Designing a minibinder against a Capnocytophaga PIN family toxin

The target is a putative PIN family toxin of a toxin-antitoxin system from Capnocytophaga.

Target sequence: MKKIIIDTNIWISAFLKTPYDIFNLITNNNLKVFACKELRNEIKEVMSRKKFEKFFSKEDIDNALILFDNLTETVDLQTCFLGCPDVNDDYLFALAKQTGSVFLITGDKILLNFKTDFVYTISLTDFKNILPLLSINYEK

Starting binder sequence: DEERRKLARILLALANLAIRYLERNNGGSRRSRRFIRRMRRIGRKIARGDPEAIEEMIELLREFFDQ

Predicted structure:
């Protein structure tokens, strides 16, 4: 079972277009997806923004958060991380370190270029491309 | 059991978001209206705790989105 984190913008894109695809990704690939209240709060805040007002009613936000809560395992962050180019992203790396998550899925080019020794940042497209390779050699 | 209740919550949320997406993009087509009606009907069964409705919803979502 691979431990991963999916960032805010990946969730938002799923809720705008194809939430079925993220459901399939998680359930069909033996993935454990971790979350925390900071991530949940960011998703809720972004969905509530004026530019998304015509796409997300209050009911839509409620349904998105039900899906998020039931597809992820939420933990209370006990530690901090410092060092992201944007301090507002530090909590994602704290979450990855605390949970032992090996991938952080993001579309943010700054994060994709930010290297640590404990979690690999990867685009959703690239993650989907390597999934078959991960399942071949992990039984040993 | 708890696993089935969790799956029911997931499927209801997926169905509601899918209905919203279809209404925004294709709500006038006959295929979309038929699909929305089926999702609403099965969704009501899930909300009432009908265990067979879970499998019905999985098959409906697969039929629509995997093709």

Every structure and binding effect described here is computed rather than measured.

Would glycine in place of Leu17, with tyrosine in place of Arg20, make the binder better?

Prediction: Probably not; it looks far worse. In the starting binder's first helix, Leu17 rests against target Phe15, Pro19, Asp60 and Asn63, while Arg20 forms a salt bridge with target Asp60. The mutant cannot be placed reliably, plausibly because it loses both a hydrophobic anchor and a charge pair. The starting design remains the incumbent, the best so far.

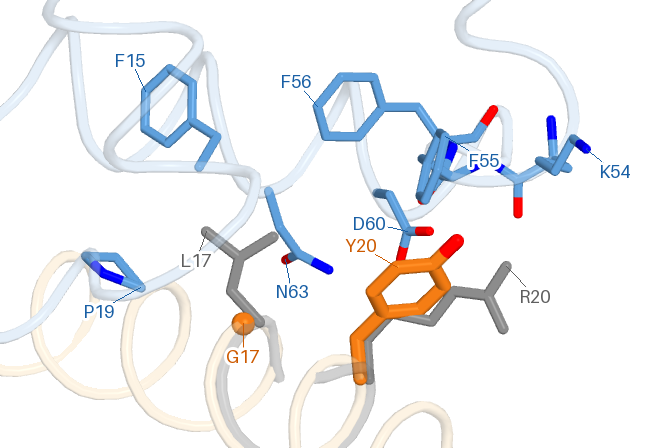
Binder Gly17 and Tyr20 are overlaid on the earlier pose near target Phe15, Pro19 and Asp60, with old side chains gray, new ones orange and target residues blue. Dashes in these pictures mark polar contacts in a single prediction; the discussion ignores those that don't recur across predictions.

Should I prioritize glutamate in place of Arg9, with isoleucine in place of Phe65, when choosing which binders to make?

Prediction: No, deprioritize it; modelled binding falls. Binder Glu9 keeps arginine's hydrogen bond to target Asn70 and reaches Ile66. In the binder's third helix, Ile65 retains target Tyr20 and adds Thr18 and Asp21. However, hydrogen bonds from binder Asn16 to target Asn63 and binder Asp66 to target Tyr20 disappear, which may outweigh those gains. Neither mutation is kept.

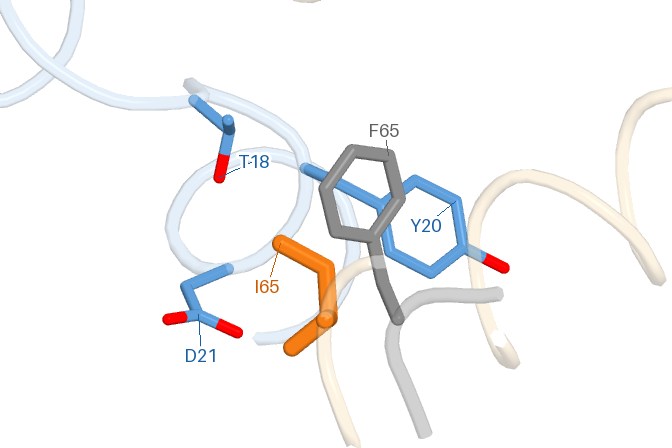
Isoleucine in place of binder Phe65 appears with target Thr18, Tyr20 and Asp21.

Does binding survive glutamate in place of the binder's Arg62 intact?

Prediction: Yes, it is expected to stay about the same. Either side chain only grazes target Tyr20 from the third helix, which may explain why reversing the charge matters little. Binder Asp66 loses its hydrogen bond to that tyrosine without evident cost. The incumbent stays.

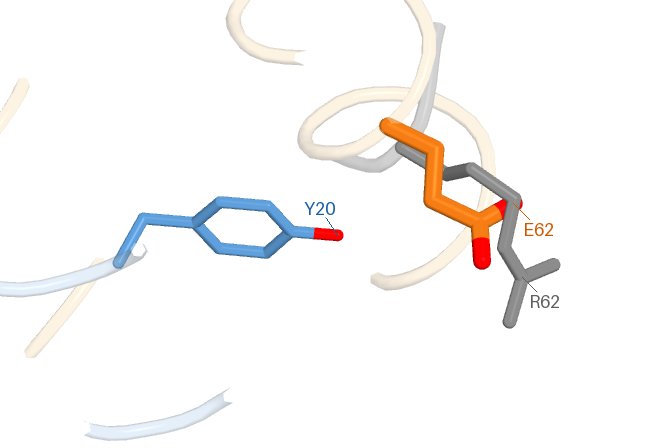
Glutamate in place of binder Arg62 appears with target Tyr20.

Does leucine in place of Ile10, with tyrosine in place of Arg20, give this binder better affinity than the incumbent has?

Prediction: No, far poorer predicted affinity. Binder Ile10, in the first helix, fits against target Phe23, Leu67 and Asn70, whereas the mutant has no dependable bound arrangement. Losing the salt bridge to target Asp60 is again a suspect, though leucine's different branching could also contribute. Both mutations are dropped.

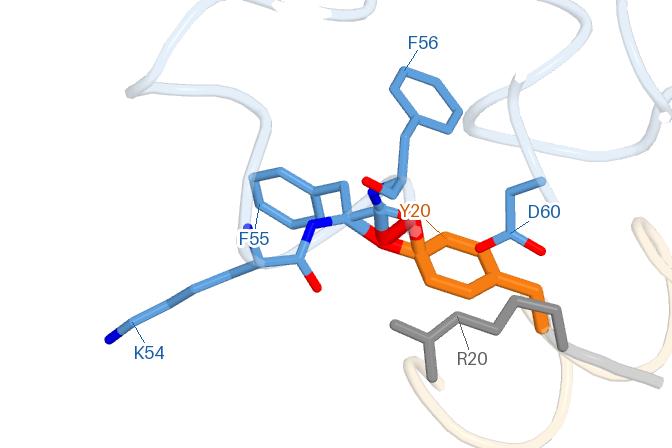
Tyrosine in place of binder Arg20 appears with target Lys54, Phe55, Phe56 and Asp60.

With proline in place of Asn16 and glutamate in place of Leu17, does the binder become less sticky toward the target?

Prediction: Yes, much less sticky as modelled. The incumbent's Asn16 hydrogen-bonds to target Asn63, and its Leu17 covers a partly nonpolar patch. No convincing complex emerges for the mutant, which is discarded. Proline may distort the helix, and glutamate may be repelled by target Asp60.

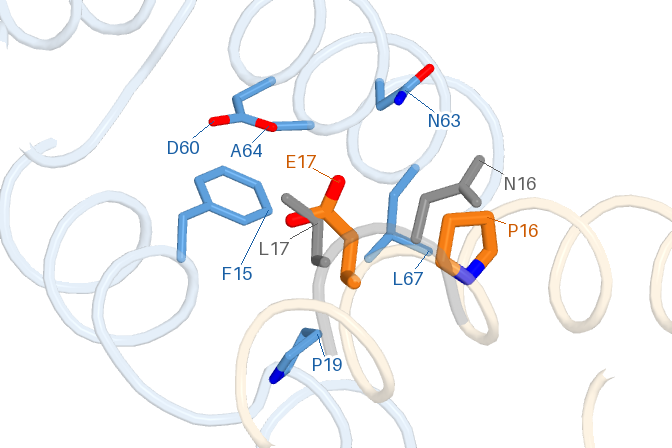
Binder mutations Pro16 and Glu17 appear with target Phe15, Pro19, Asp60 and Asn63.

Would asparagine in place of Ala13, with methionine in place of Arg24, make the binder better?

Prediction: Probably not; it looks much worse. Along the binder's first helix, Ala13 lies against target Asn63 and Ile66, and Arg24 hydrogen-bonds to the backbone of target Leu16 and Phe55. The mutant's placement is uncertain, but asparagine may crowd its site, and methionine's side chain cannot donate those bonds. The incumbent stands.

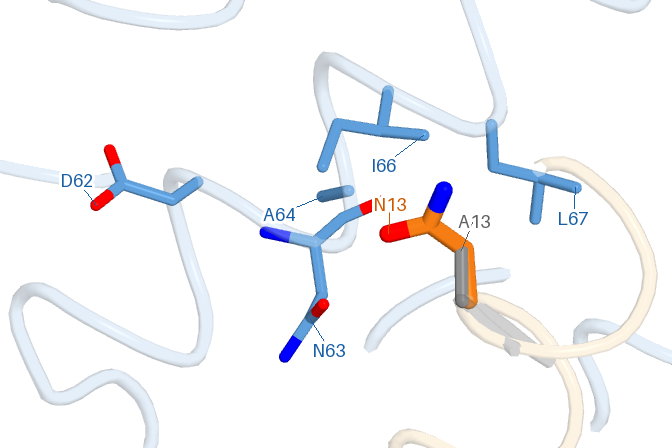
Asparagine in place of binder Ala13 is overlaid on the earlier pose near target Asn63, Ile66 and Leu67.

Should I prioritize a binder with isoleucine in place of Leu14?

Prediction: Yes, prioritize it; computed binding rises. This first-helix position keeps target Pro19, Phe23 and Leu67 as neighbours and adds Tyr20, although binder Asp66 loses its hydrogen bond to that tyrosine. Branching closer to the backbone seems to suit this hydrophobic patch. The mutant becomes the incumbent.

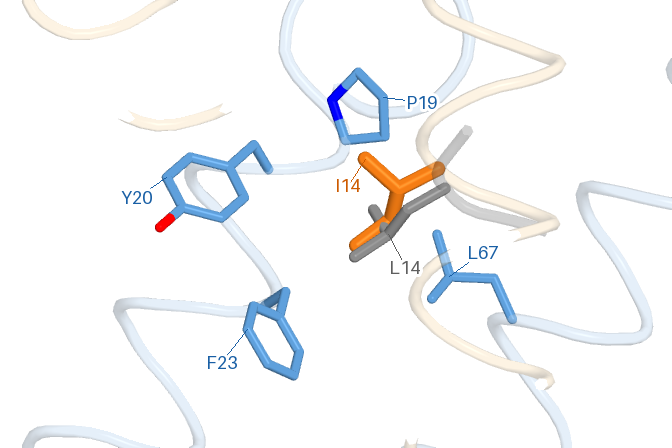
Isoleucine in place of binder Leu14 appears with target Pro19, Tyr20, Phe23 and Leu67.

Does binding stay intact with proline in place of the binder's Ala13 and phenylalanine in place of its Tyr21?

Prediction: No, it is expected to weaken sharply. Binder position 13 still meets target Asn63 and Ile66, and position 21 still meets target Lys17. Binder Lys6 leaves target Asn70, while binder Ile10 and Leu17 gain target Leu71 and Ala64, respectively. These shifts do not explain so large a fall. Neither mutation is retained.

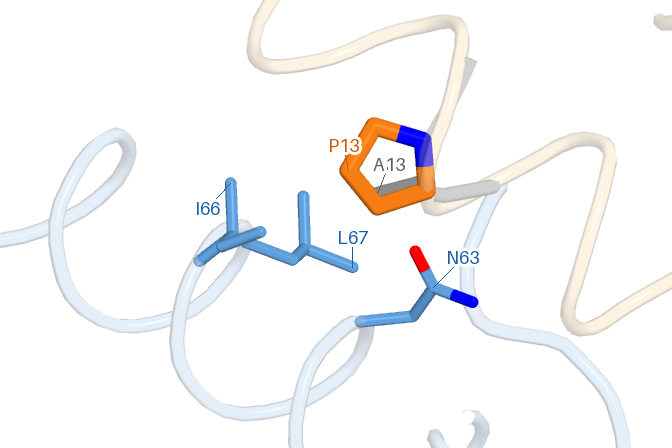
Proline in place of binder Ala13 appears with target Asn63, Ile66 and Leu67.

Does leucine in place of Ile58, with glutamate in place of Asp66, give this binder better affinity than the incumbent has?

Prediction: Yes, better predicted affinity. In the binder's third helix, Ile58 only brushes target Tyr20, whereas Leu58 settles against target Phe23. In the binder's tail, Asp66 has no steady partner, but Glu66 lies against target Tyr20 and hydrogen-bonds to it, presumably thanks to its longer reach. Either mutation could be responsible, and both carry forward.

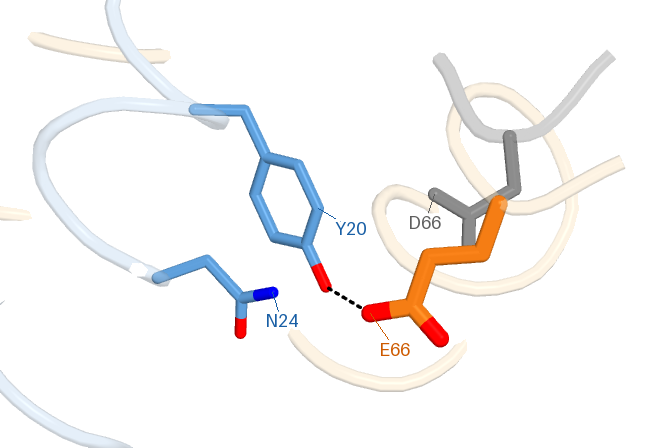
Glutamate in place of binder Asp66 appears with target Tyr20 and Asn24.

With serine in place of Lys6 and threonine in place of Glu66, does the binder become less sticky?

Prediction: Yes, less sticky as computed. Early in the binder's first helix, Ser6 hydrogen-bonds to target Asn70, which lysine simply leans against. Binder Thr66 still touches target Tyr20 but loses the hydrogen bond. The shorter side chains may cover the target less well, and the incumbent is unchanged.

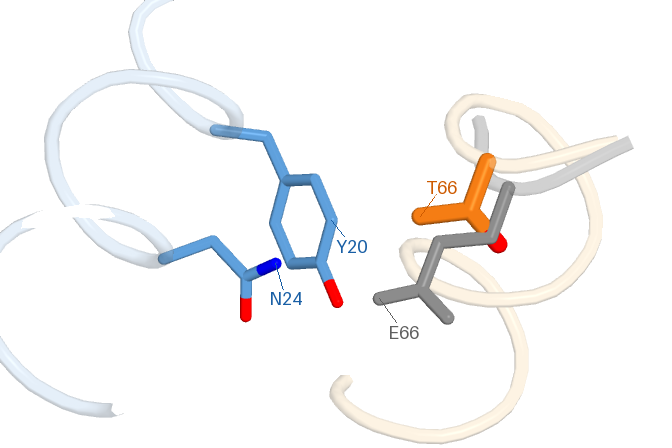
Threonine in place of binder Glu66 appears with target Tyr20 and Asn24.

Would proline in place of Ala13, on its own, make the binder better?

Prediction: Probably not; it looks worse. Proline keeps alanine's contact with target Asn63 but trades target Leu67 for Ile66. Binder Lys6 and Asn16 lose their packing with target Asn70 and Asn63, respectively. Proline lacks the backbone hydrogen used in helical bonding, so it may unsettle its neighbours in this design. Alanine stays.

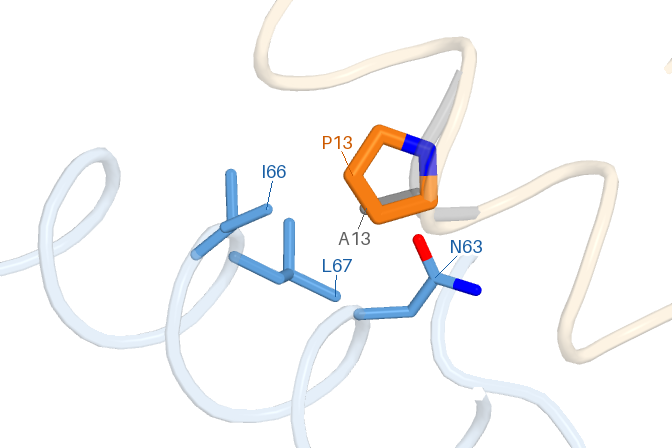
Proline in place of binder Ala13 is drawn beside target Asn63, Ile66 and Leu67.

Should I prioritize a binder with threonine in place of Ala18?

Prediction: Yes, prioritize it; predicted binding rises. From the binder's first helix, alanine hardly reaches the target's own Thr18. Threonine sits against that residue and hydrogen-bonds to it, so a small hydroxyl-bearing side chain appears to suit this polar spot. This mutant takes over as incumbent.

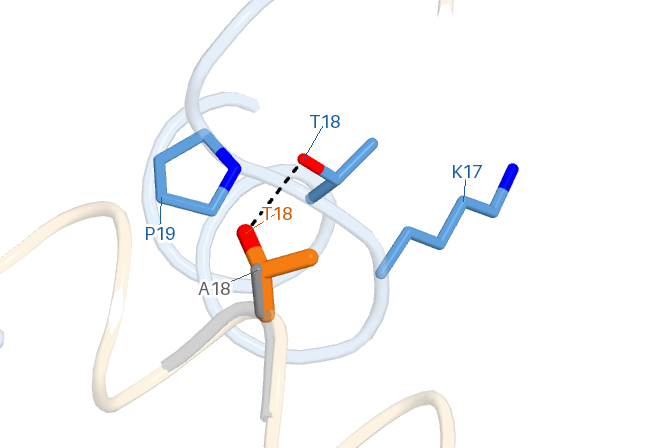
Threonine in place of binder Ala18 appears with target Lys17, Thr18 and Pro19.

Does binding survive serine in place of the binder's Thr18 intact?

Prediction: Yes, modelled binding is essentially intact. Serine gives up the snug contact with target Thr18 but preserves the hydrogen bond, suggesting that the hydroxyl matters more than threonine's methyl group. The incumbent keeps threonine.

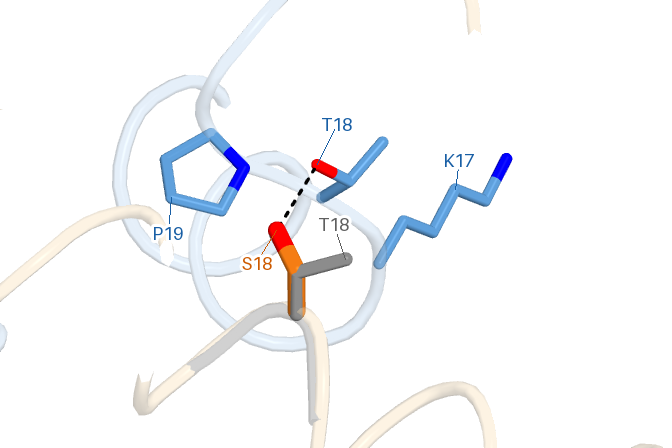
Serine in place of binder Thr18 appears with target Lys17, Thr18 and Pro19.

Does methionine in place of Leu7, with proline in place of Ala13, give this binder better affinity than the incumbent has?

Prediction: Yes, better computed affinity. In the binder's first helix, Met7 meets target Phe23 as leucine does, and Pro13 adds target Ile66 to Asn63 and Leu67. Binder Arg9 gains packing with target Asn70, and binder Ile10 with target Leu71, while binder Lys6 and Asn16 lose theirs.

Since proline alone hurts an earlier design, its effect may depend on surroundings that now include binder Met7 and Thr18. Methionine is untested alone, so the credit cannot be assigned. Both mutations join the incumbent.

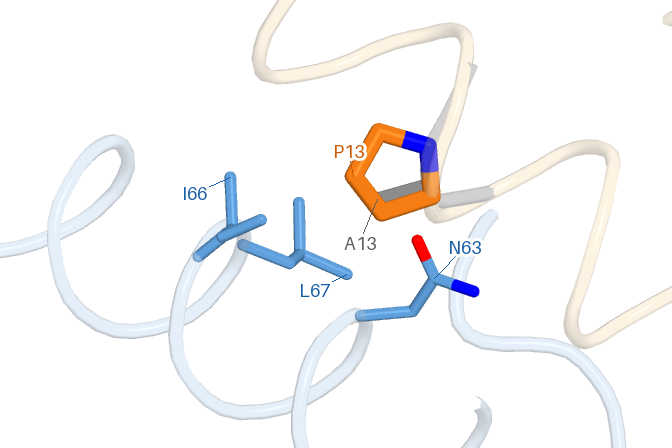
Proline in place of binder Ala13 is shown near target Asn63, Ile66 and Leu67.

With phenylalanine in place of Tyr21, does the binder become less sticky?

Prediction: No, it is expected to be about equally sticky. Either ring lies against target Lys17 from the first helix, so tyrosine's hydroxyl seems dispensable. Proline at 13 with phenylalanine at 21 fares badly in an earlier binder, which again points to context. Tyrosine stays.

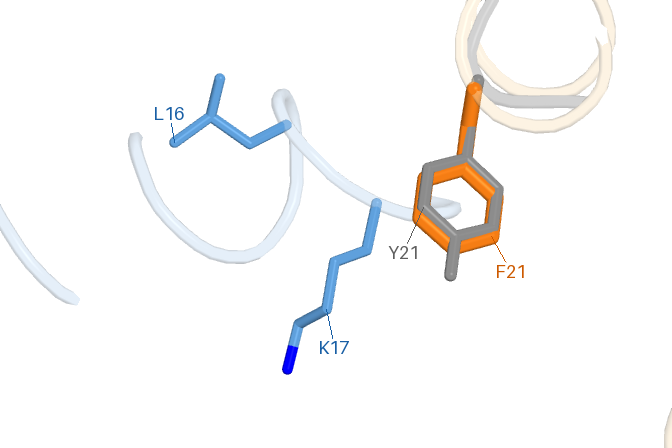
Phenylalanine in place of binder Tyr21 appears with target Leu16 and Lys17.

Would arginine in place of Leu17, with histidine in place of Arg20, make the binder better?

Prediction: Probably not; it looks far worse. The incumbent's Leu17 nestles among target Pro19, Asp60, Asn63 and Ala64, and its Arg20 forms salt bridges with target Glu59 and Asp60. The mutant finds no trustworthy fit and is set aside. Arginine may be too long and polar for leucine's site, and the mostly uncharged histidine is probably a poor partner for the acids.

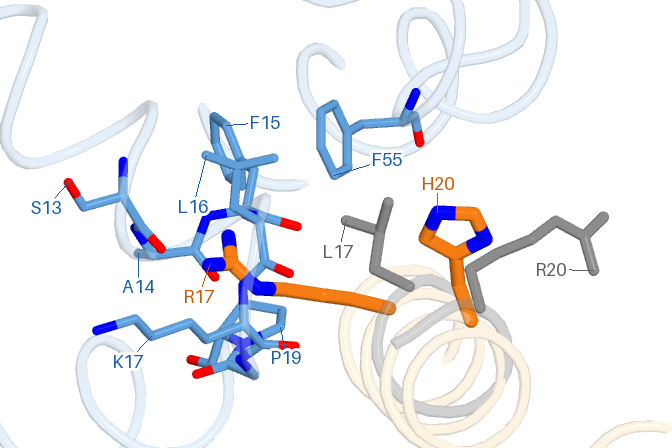
Binder mutations Arg17 and His20 are overlaid on the earlier pose near target Phe15, Leu16, Pro19 and Phe55.

Should I prioritize a binder with phenylalanine in place of Leu17 and tryptophan in place of Thr18?

Prediction: No, deprioritize it; predicted binding falls steeply. Large rings replace the binder's close-fitting leucine and the hydroxyl that bonds to target Thr18. They may hold the helix off the surface, though the mutant's position is too uncertain to tell. The incumbent holds.

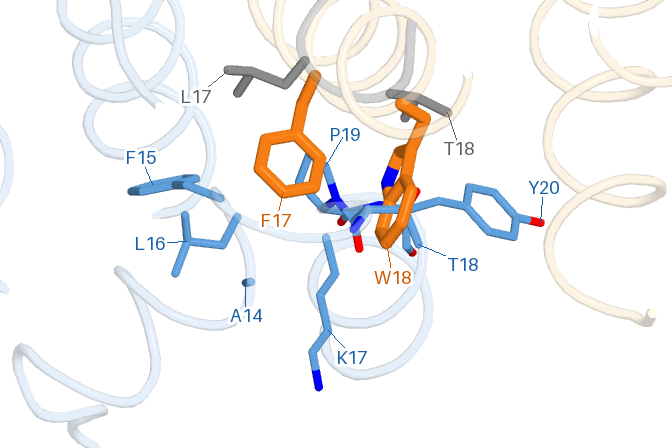
Binder mutations Phe17 and Trp18 are overlaid on the earlier pose near target Phe15, Thr18, Pro19 and Tyr20.

The best design overall carries the new residues Met7, Pro13, Ile14, Thr18, Leu58 and Glu66. It is predicted to bind far better than the start, with a confidently modelled interface.

Final binder sequence: DEERRKMARILLPIANLTIRYLERNNGGSRRSRRFIRRMRRIGRKIARGDPEAIEEMLELLREFFEQ

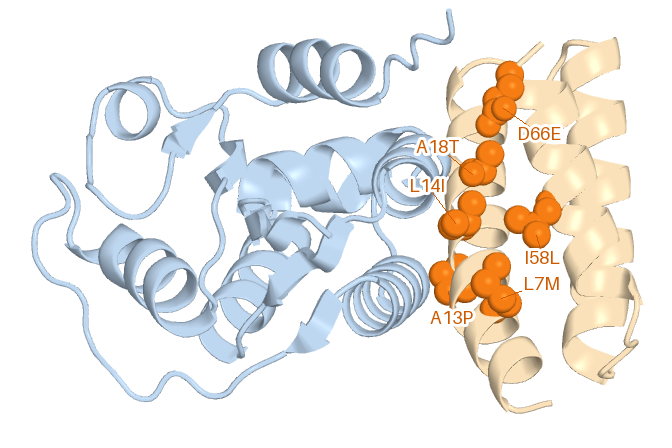
The whole final complex shows the target in pale blue and the binder in pale orange, with side chains that differ from the start as orange spheres.

The predictions favor a binder whose first helix lays Met7, Ile10, Ile14 and Leu17 across the nonpolar surface around target Pro19, Phe23 and Leu67, with isoleucine preferred to leucine at 14. Beside this stripe, they favor a small hydroxyl at binder position 18 for target Thr18 and accept either tyrosine or phenylalanine at 21. The best design also keeps Arg9 for target Asn70, Arg20 for target Glu59 and Asp60, and Arg24 for the backbone of target Leu16 and Phe55. From the binder's far end, Leu58 meets target Phe23, while Leu61, Phe65 and Glu66 surround target Tyr20, the glutamate hydrogen-bonding to it and to target Asn24.

The predictions disfavor mutants with glycine, a charge or a large ring at binder position 17, and those lacking arginine at 20 or 24, although each of these changes comes paired with another. Proline at 13 is favored only in one combination and is best avoided as a stand-alone change.